Biochemist: How does a nanobody grip a site that mixes opposite charges, aromatic rings and strand backbone, when every polar group it buries needs a new partner? The target is an RTX toxin-activating lysine-acyltransferase from Azospirillaceae.

Target sequence: MPGRPQLTLAGALGEVVWLMMQSPGHRHLFLADLEWLVMPAMMLGQFRTFRSGDQIAGLALWAIVSEEVEKRLTAGVIRLAPAEWKSGDRLWLVELVAPFGGVDAMIEDLKTTVFHDKTFKIRLTGADGRSVVTDVAGAGTGD

Starting nanobody: DVQLQASGGGSVQAGGSLRLSCVASQNVSDFDILGWYRQVPGSQRERVALIKDGKTYYAGSVEGRFTISRDNAKNSIYLQMNNLKPEDSAVYYCRADGFTVYWGQGTQVTVSS

Co-folded model of the target and the binder:
């Protein structure tokens, strides 16, 4: 495997946990929930943290799934087995944590870098509580 | 932590060339993505060039004129800018992505007509 920058996985996890504690949607998760929601993506390097100054301000987690797994995600199943996070070629932005705002800026950044040549899916929840799976094209896909 | 030092900016007449350099404080091979972005005051940073998975990608406005490259032995990322135009004037930032996103401090490029 190519080398990673010196920020350790444990150090990154510490920042991620702190960030999630600031998020109303995530702060009530059990420690054990990290095993299925966070750790598989982080072990695969399928995540990016974003900073405001020296402080973590955002987290993106993505999965690259099989058609079978994609059907379950589309149906609203949110829990993936660890092996399912990289099980095919269907790209999903599974989790965005931005308790201080900036979700749109994070998505735009990913569209220019990680996903620049790819289409990915994201589930967006509207003000009425309904969620919709949306296709998002990377900036370099030519559309 | 990781530091990126950008240099090589300056003033040049339209049609001229510049070569930007960015030196990283650790091996550039440790990053998944390397790139150059630029920003004009009042606008958001825009991607100019990217190295990802051994491939290079360019904004349409610079394709054919700019070349991104890296030199792992020198821990450096380069942007060769040819046939410069006034609309290329901006602050240019190098970027490297690992577990988090790292930015250089930027270097000014000014192209006069």
């Amino acid at each position: 495997m190519p080398g990673r920058p010196q920020l350790t996985l444990a150090g990154a996890l510490g920042e991620v946990v702190w960030l999630m504690m600031q998020s109303p949607g995530h702060r009530h998760l059990f420690l054990a929930d990290l095993e299925w929601l966070v750790m598989p993506a982080m072990m695969l390097g399928q995540f990016r943290t974003f900073r405001s100054g020296d402080q973590i301000a955002g987290l993106a987690l993505w999965a690259i799934v099989s058609e079978e797994v994609e059907k379950r995600l589309t149906a609203g199943v949110i829990r993936l087995a660890p092996a399912e996070w990289k099980s095919g070629d269907r790209l999903w932005l599974v989790e965005l944590v931005a308790p201080f705002g900036g979700v749109d800026a994070m998505i735009e950044d990913l569209k220019t870098t990680v996903f620049h040549d790819k289409t990915f899916k994201i589930r967006l929840t509207g003000a009425d509580g309904r969620s919709v799976v949306t296709d998002v094209a990377g900036a370099g896909t030519g559309d | 932590d990781v530091q990126l030092q950008a240099s090589g900016g300056g003033s040049v007449q339209a049609g001229g060339s510049l070569r930007l350099s960015c030196v990283a404080s650790q091996n550039v091979s440790d990053f998944d993505i390397l790139g150059w972005y630029r920003q004009v005051p009042g606008s958001q940073r825009e991607r100019v060039a990217l190295i990802k998975d051994g491939k290079t990608y360019y904004a349409g406005s610079v394709e054919g004129r700019f070349t991104i490259s890296r030199d792992n032995a020198k821990n450096s990322i380069y942007l060769q800018m040819n046939n410069l135009k006034p609309e290329d004037s901006a602050v240019y930032y190098c970027r490297a992505d690992g577990f988090t996103v790292y930015w250089g401090q930027g270097t000014q490029v000014t192209v006069s007509s």

Structural biologist: The structures and every effect on binding come from prediction, so they are plausible estimates and not measurements. Numbering runs sequentially along each chain, with no antibody scheme. Mutations are all in the binder, and each mutant is built from and compared with the incumbent, the best design so far.

Biochemist: Take Ser29→Val in CDR1, Leu50→Gln in CDR2 and Gly98→Leu in CDR3. Ser29 has no lasting contact, Leu50 rests against target Thr113 and His116, and the Gly98 backbone hydrogen-bonds to target Arg48. What happens?

Structural biologist: This mutant is a better predicted binder and becomes the incumbent. Gln50 hydrogen-bonds to the backbone of target Thr112, as does framework Arg47, while framework Tyr37 loses its bond to that residue. Val29 and Leu98 find no regular partner. An amide may suit that backbone better than a hydrocarbon, though the mutations are not separated.

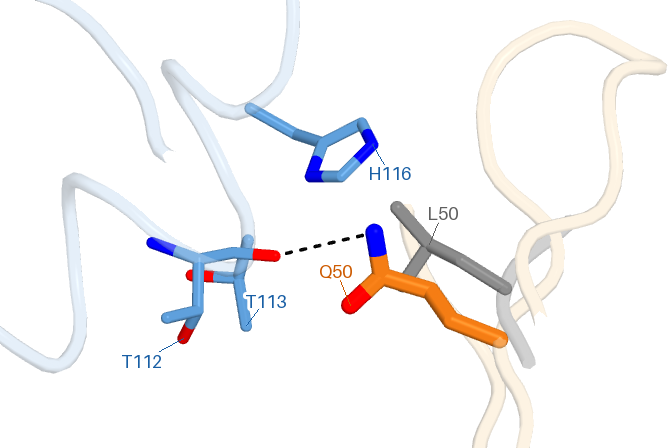
Leu50→Gln near target Thr112, Thr113 and His116, with the old side chain gray, the new one orange and target residues blue. Throughout, dashed lines are the polar contacts of just the one model drawn; the description keeps to bonds found in a majority of the models.

Biochemist: What about Gln50→Ser with Asp97→Trp and Phe99→Ile in CDR3? Besides the Gln50 bond, this involves Asp97's salt bridge to target Arg48, and Phe99, which lies against target Gly45 and Phe47 and pairs backbones with Thr49.

Structural biologist: It is a far poorer predicted binder, with no reliable placement on the target. Lost charge pairing, shorter reach and a missing ring could each contribute.

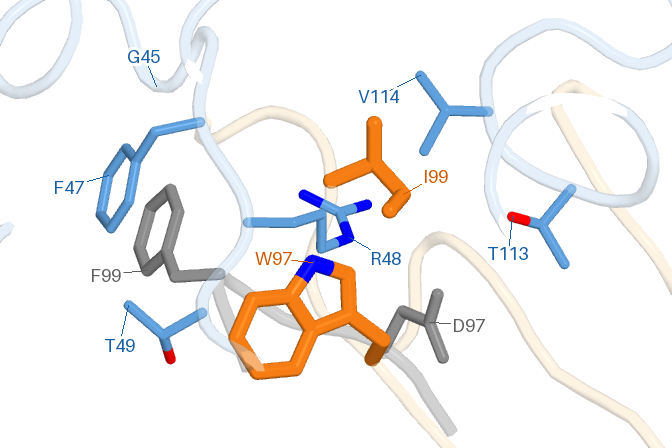
Phe99→Ile and Asp97→Trp overlaid on the earlier pose, near target Gly45, Phe47 and Arg48.

Biochemist: And Asp30→Ser, Asp97→Ser and Leu98→Lys? Asp30 only grazes target Pro2, Asp97 pairs with target Arg48, and Leu98 has no fixed partner.

Structural biologist: The result is a much poorer predicted binder whose pose is uncertain. Removing acids and adding lysine plausibly makes these loops less welcoming to the target's arginine.

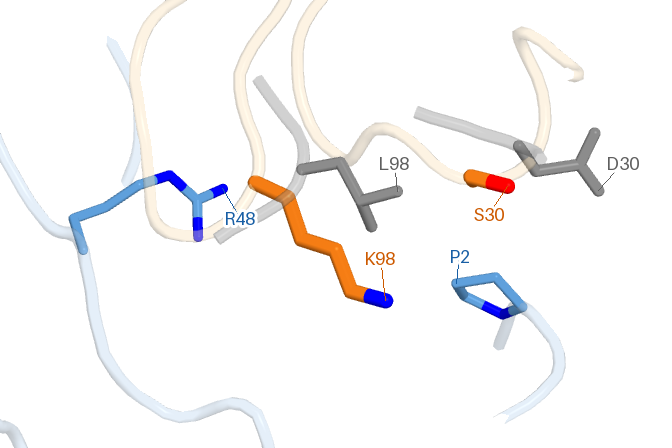
Asp30→Ser and Leu98→Lys overlaid on the earlier pose, near target Pro2 and Arg48.

Biochemist: Suppose Asp97→Leu replaces the partner of target Arg48, and Leu98→Tyr puts a ring at the unengaged position beside it.

Structural biologist: That makes a far poorer predicted binder, without a dependable pose. Leucine is roughly aspartate's shape but uncharged, so the lost salt bridge is a likely cause, although the tyrosine may contribute.

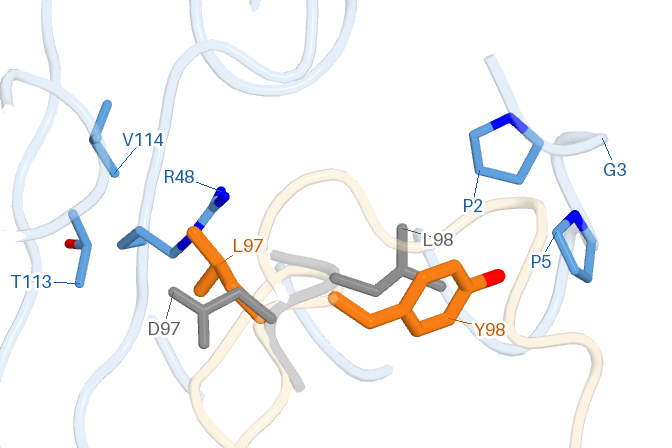
Leu98→Tyr and Asp97→Leu overlaid on the earlier pose, near target Pro5, Arg48 and Thr113.

Biochemist: How about Tyr57→Leu in CDR2, with Arg95→Thr and Thr100→Tyr in CDR3? Tyr57 leans on target His116, Arg95 forms a salt bridge with target Asp109, and Thr100 hydrogen-bonds to target Thr49 and touches Arg51.

Structural biologist: Again we get a much poorer predicted binder, and no trustworthy complex. Threonine cannot replace arginine's charge, and tyrosine may crowd the target strand, but the blame cannot be divided.

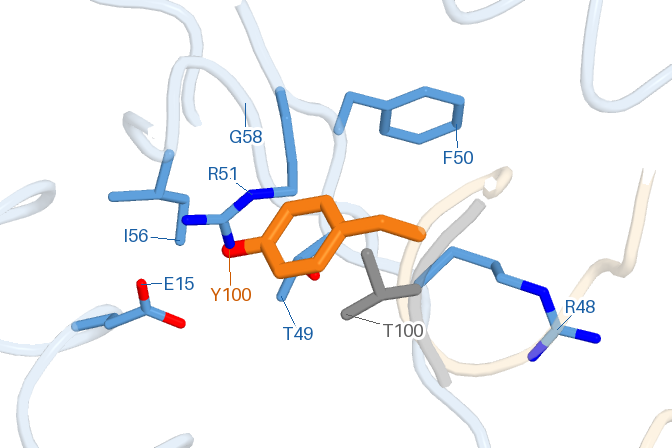
Thr100→Tyr overlaid on the earlier pose, near target Thr49, Phe50 and Arg51.

Biochemist: Consider Ile33→Leu in CDR1, Arg95→Ala and Asp97→Thr. Ile33 sits against target Thr113 and Val114, and the others pair with target Asp109 and Arg48.

Structural biologist: This is a far poorer predicted binder, with its position unresolved. Losing both salt bridges seems a likelier reason than exchanging isoleucine for its isomer.

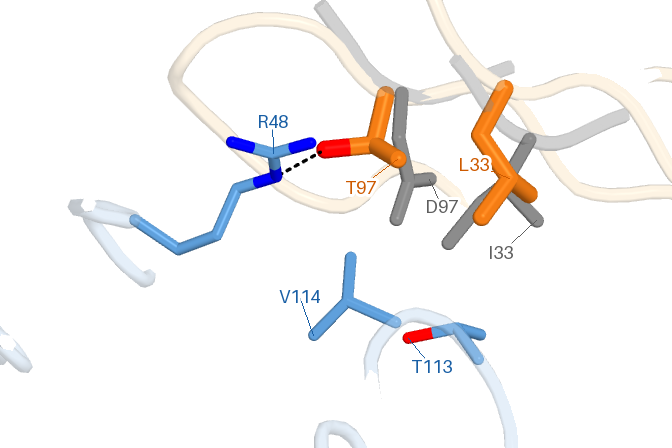
Ile33→Leu and Asp97→Thr near target Arg48, Thr113 and Val114.

Biochemist: What if Arg95→Ile and Asp97→His alter those same pairs, while Val101→Asp changes the CDR3 residue touching target Phe50?

Structural biologist: A much poorer predicted binder results, with no convincing pose. The new acid apparently cannot stand in for Asp97, and a carboxylate beside a phenyl ring would shed water for little return.

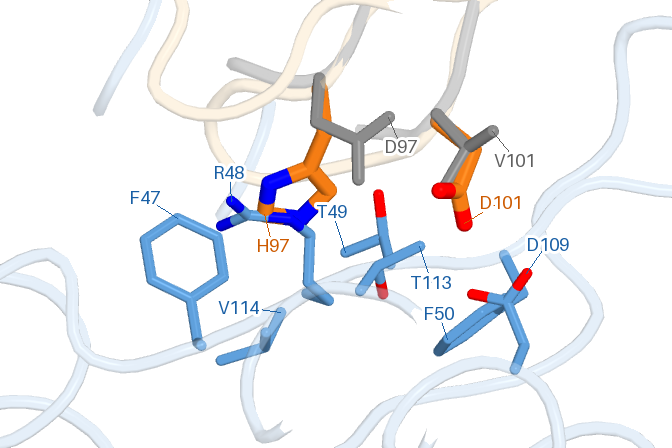
Val101→Asp and Asp97→His overlaid on the earlier pose, near target Arg48, Phe50 and Asp109.

Biochemist: Now Ile33→Leu and Arg95→Ala come with Phe99→Met. The old residues meet target Thr113 and Val114, Asp109, and the stretch from Gly45 to Thr49, respectively.

Structural biologist: It is a poorer predicted binder, also without a secure pose. The drop is smaller than when Asp97→Thr accompanies the same two mutations, suggesting that methionine at 99 costs less than threonine at 97.

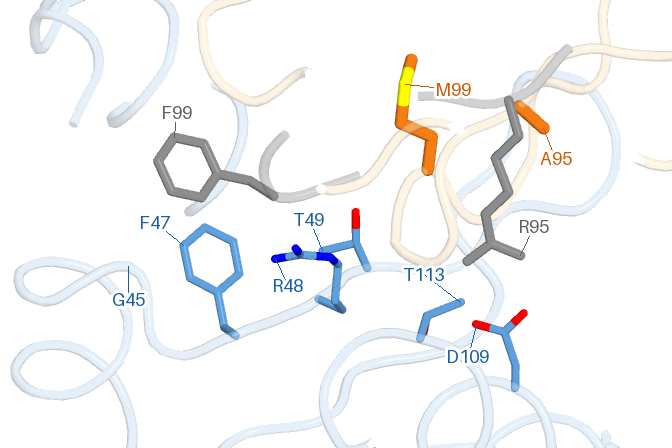
Phe99→Met and Arg95→Ala overlaid on the earlier pose, near target Gly45, Phe47 and Asp109.

Biochemist: Does Asp97→Tyr with Phe99→Gln work? An aromatic replaces the acid facing target Arg48, and an amide replaces the ring on target Gly45 and Phe47.

Structural biologist: The mutant is a far poorer predicted binder and cannot be placed reliably. Tyrosine can stack against arginine, but that probably substitutes badly for charge, while glutamine offers little nonpolar surface.

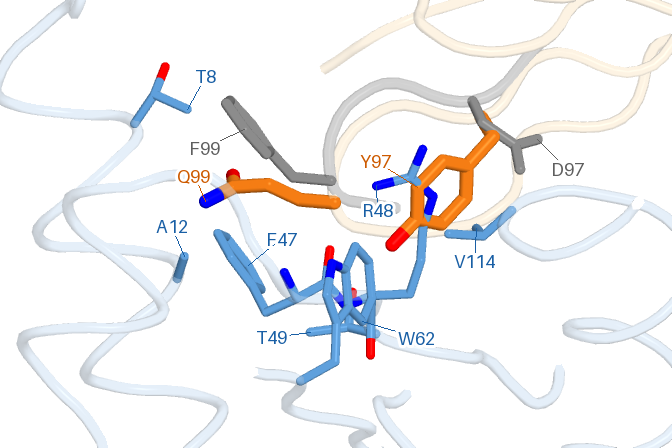
Phe99→Gln and Asp97→Tyr overlaid on the earlier pose, near target Phe47, Arg48 and Thr49.

Biochemist: And Gln50→Leu with Asp97→Ala, at the residues bonded to the target's Thr112 backbone and Arg48?

Structural biologist: They give a much poorer predicted binder of uncertain pose. The starting design docks with Leu50, so I suspect the alanine more.

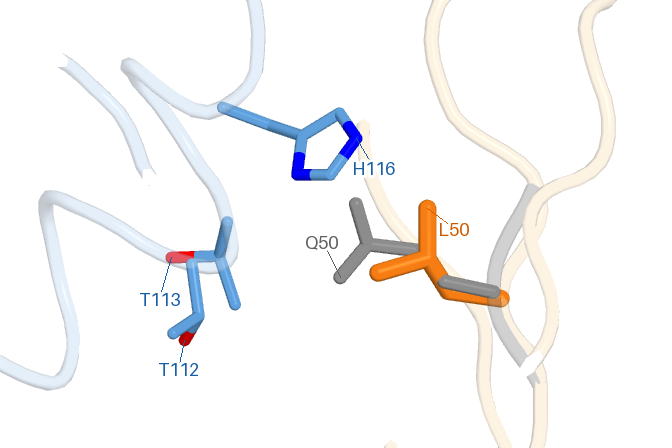
Gln50→Leu overlaid on the earlier pose, near target Thr112, Thr113 and His116.

Biochemist: What of Asp32→Glu in CDR1, Gln50→Leu and Phe99→Gly? In the incumbent, Asp32 also pairs with target Arg48, Gln50 bonds to target Thr112, and Phe99 covers target Gly45 and Phe47.

Structural biologist: That is a far poorer predicted binder, lacking a credible pose even with Asp97 intact. Glutamate keeps the charge, whereas glycine removes the ring and may loosen the backbone that pairs with target Thr49.

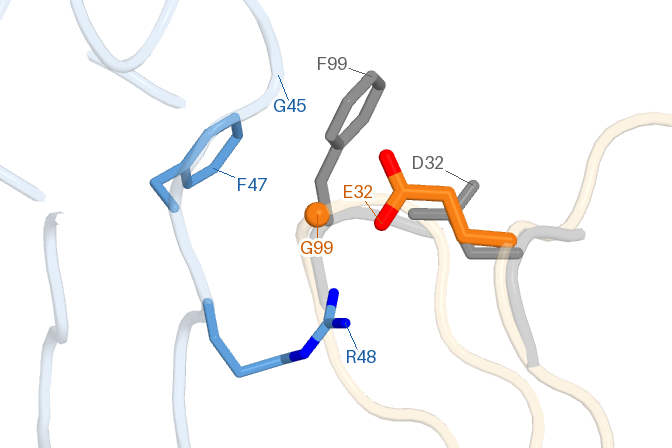
Phe99→Gly and Asp32→Glu near target Gly45, Phe47 and Arg48.

Biochemist: Take Asp30→Gln, Lys55→Arg in CDR2, and Asp97→Phe. Asp30 and Lys55 just brush target Pro2 and Asp117, while Asp97 holds target Arg48.

Structural biologist: It comes out a much poorer predicted binder, with no settled pose. The first two positions are peripheral, which points toward the lost acid at 97.

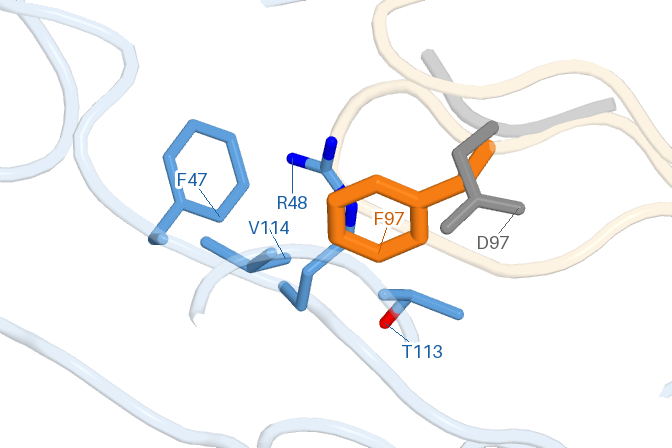
Asp97→Phe overlaid on the earlier pose, near target Phe47, Arg48 and Thr113.

Biochemist: How do Ile33→Trp and Phe99→Tyr fare? Ile33 contacts target Thr113 and Val114, and Phe99 contacts target Gly45, Phe47 and the Thr49 backbone.

Structural biologist: Together they make a better predicted binder, the new incumbent. Trp33 lies against target Thr113 and His116, and Tyr99 keeps phenylalanine's contacts while reaching target Leu7. Binder Tyr37 regains its bond to target Thr112 and binder Tyr102 meets target Arg51, though binder Lys52 loses its packing and Arg47 its Thr112 bond. Broader aromatic coverage may explain the gain, but neither mutation is isolated.

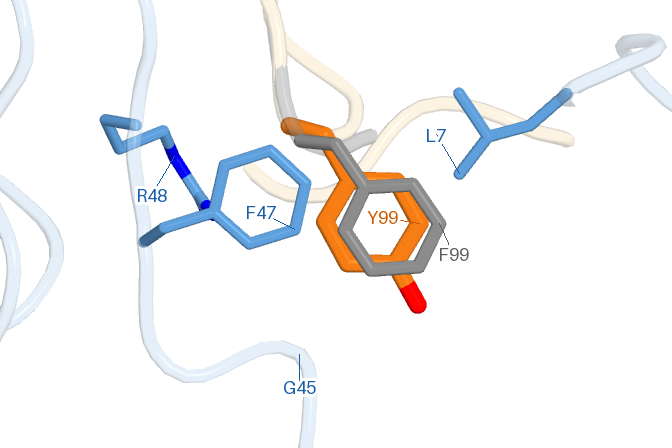
Phe99→Tyr near target Leu7, Gly45, Phe47 and Arg48.

Biochemist: What about Gln50→His, at the bond to target Thr112, with Tyr99→Trp, at the ring on target Leu7, Gly45 and Phe47?

Structural biologist: This mutant is a far poorer predicted binder, and its docking is unreliable. The indole may be too bulky there, or histidine may present its hydrogen-bonding atoms at the wrong angle.

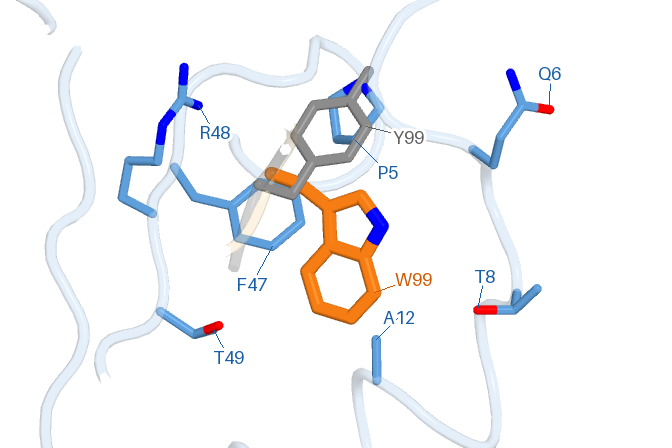
Tyr99→Trp near target Phe47, Arg48 and Thr49.

Biochemist: And Val29→Ser, Asp30→Arg and Gln50→Asn? Val29 has no stable contact, Asp30 now touches target Pro5, and Gln50 bonds to the target's Thr112 backbone.

Structural biologist: Here is a far better predicted binder, which takes over as incumbent. Asn50 keeps the backbone bond, while Ser29 and Arg30 make no persistent contact. Binder Arg47 loses its bond to target His116, and binder Arg95 sits close to the like-charged target Arg48. A shorter amide may pay less to become ordered, but the contacts do not explain so large a gain.

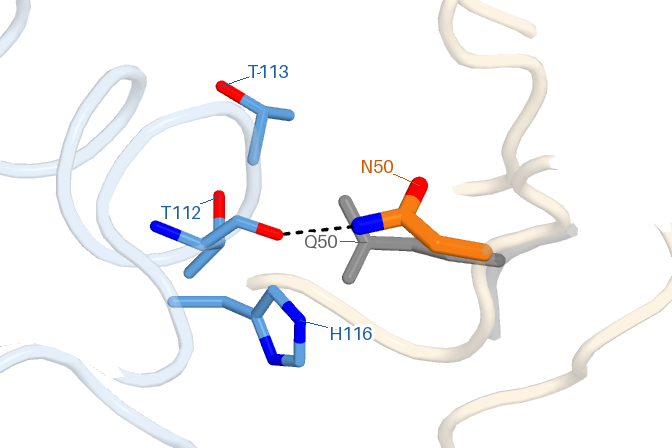
Gln50→Asn near target Thr112, Thr113 and His116.

Biochemist: Suppose we have Trp33→Ile and Asp97→Val. Trp33 rests on target Thr113 and His116, and Asp97 both touches and pairs with target Arg48.

Structural biologist: That yields a much poorer predicted binder with no clear pose. Earlier designs dock with Ile33, so valine is the stronger suspect, perhaps because the neighboring arginines lose an acid that offsets their repulsion.

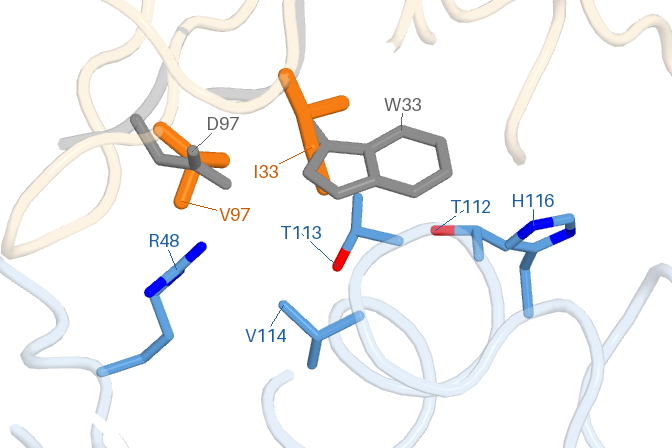
Trp33→Ile and Asp97→Val overlaid on the earlier pose, near target Arg48, Thr113 and His116.

Biochemist: What do Trp33→Ile, Asn50→Leu and Tyr99→Phe do? They restore the starting residues where the incumbent meets target Thr113 and His116, the Thr112 backbone, and Gly45 and Phe47.

Structural biologist: They produce a far poorer predicted binder, in a shifted pose. Ile33 touches target Thr113 and Val114, Leu50 touches Thr113 without the Thr112 bond, and Phe99 meets target Leu7, Thr8 and Phe47 while still pairing with Thr49. The acid at 97 remains, so the three replaced residues appear to matter as a group.

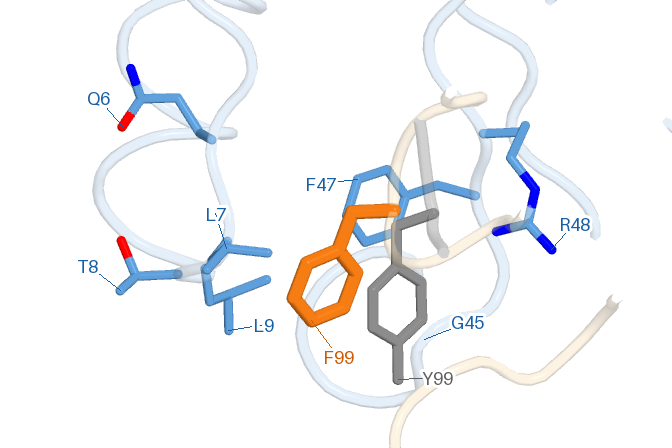
Tyr99→Phe near target Leu7, Thr8, Gly45 and Phe47.

Biochemist: And Trp33→Ala, Asn50→Leu and Tyr99→His, changing those same contacts around target His116, Thr112 and Phe47?

Structural biologist: This too is a much poorer predicted binder, with no believable pose. Smaller side chains probably leave both packing surfaces underfilled, and leucine's side chain cannot hydrogen-bond.

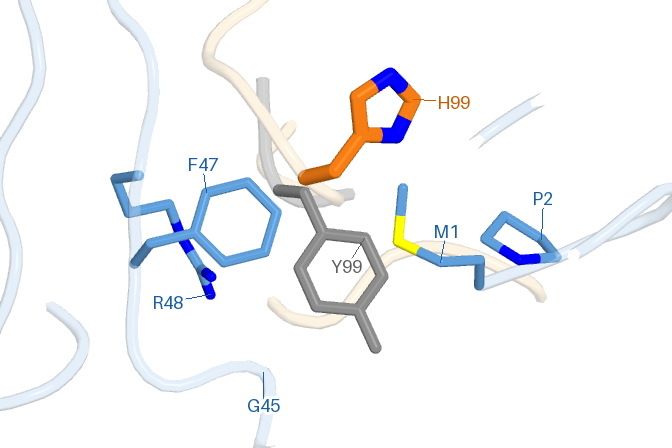
Tyr99→His overlaid on the earlier pose, near target Gly45, Phe47 and Arg48.

Biochemist: Which design comes out best overall?

Structural biologist: The incumbent carrying Asp30→Arg, Ile33→Trp, Leu50→Asn, Gly98→Leu and Phe99→Tyr. It is a far better predicted binder than the start, with a confidently modelled interface.

Its sequence: DVQLQASGGGSVQAGGSLRLSCVASQNVSRFDWLGWYRQVPGSQRERVANIKDGKTYYAGSVEGRFTISRDNAKNSIYLQMNNLKPEDSAVYYCRADLYTVYWGQGTQVTVSS

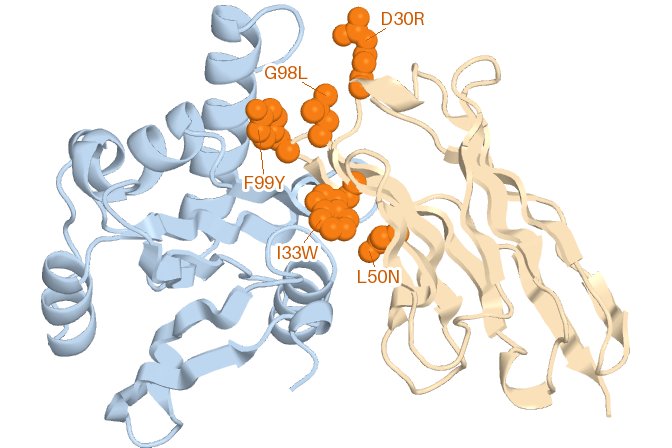
The whole final complex, with the target pale blue, the binder pale orange and side chains that differ from the start as orange spheres.

Biochemist: So what does this target want from a binder?

Structural biologist: The predictions favor complementary charges: binder Asp97 and Asp32 against target Arg48, and binder Arg95 against target Asp109. Beside these, CDR3 runs along a target strand. Binder Tyr99 and Val101 pair backbones with target Thr49, and Thr100 hydrogen-bonds to it. Their side chains meet target Phe47, Phe50 and Arg51, which binder Tyr102 also touches.

Around target Thr112, Thr113 and His116, the predictions favor a short amide at binder position 50 and a broad aromatic at 33, supported by binder Tyr37, Arg47 and Tyr57. Positions 29, 30 and 98 make no lasting contact in this design.

Avoid replacing Asp97 or Arg95, since every mutant that does so is a poorer predicted binder. At 99, only tyrosine and phenylalanine appear in confidently placed designs. Because mutations always come in groups, each single-position preference remains an inference.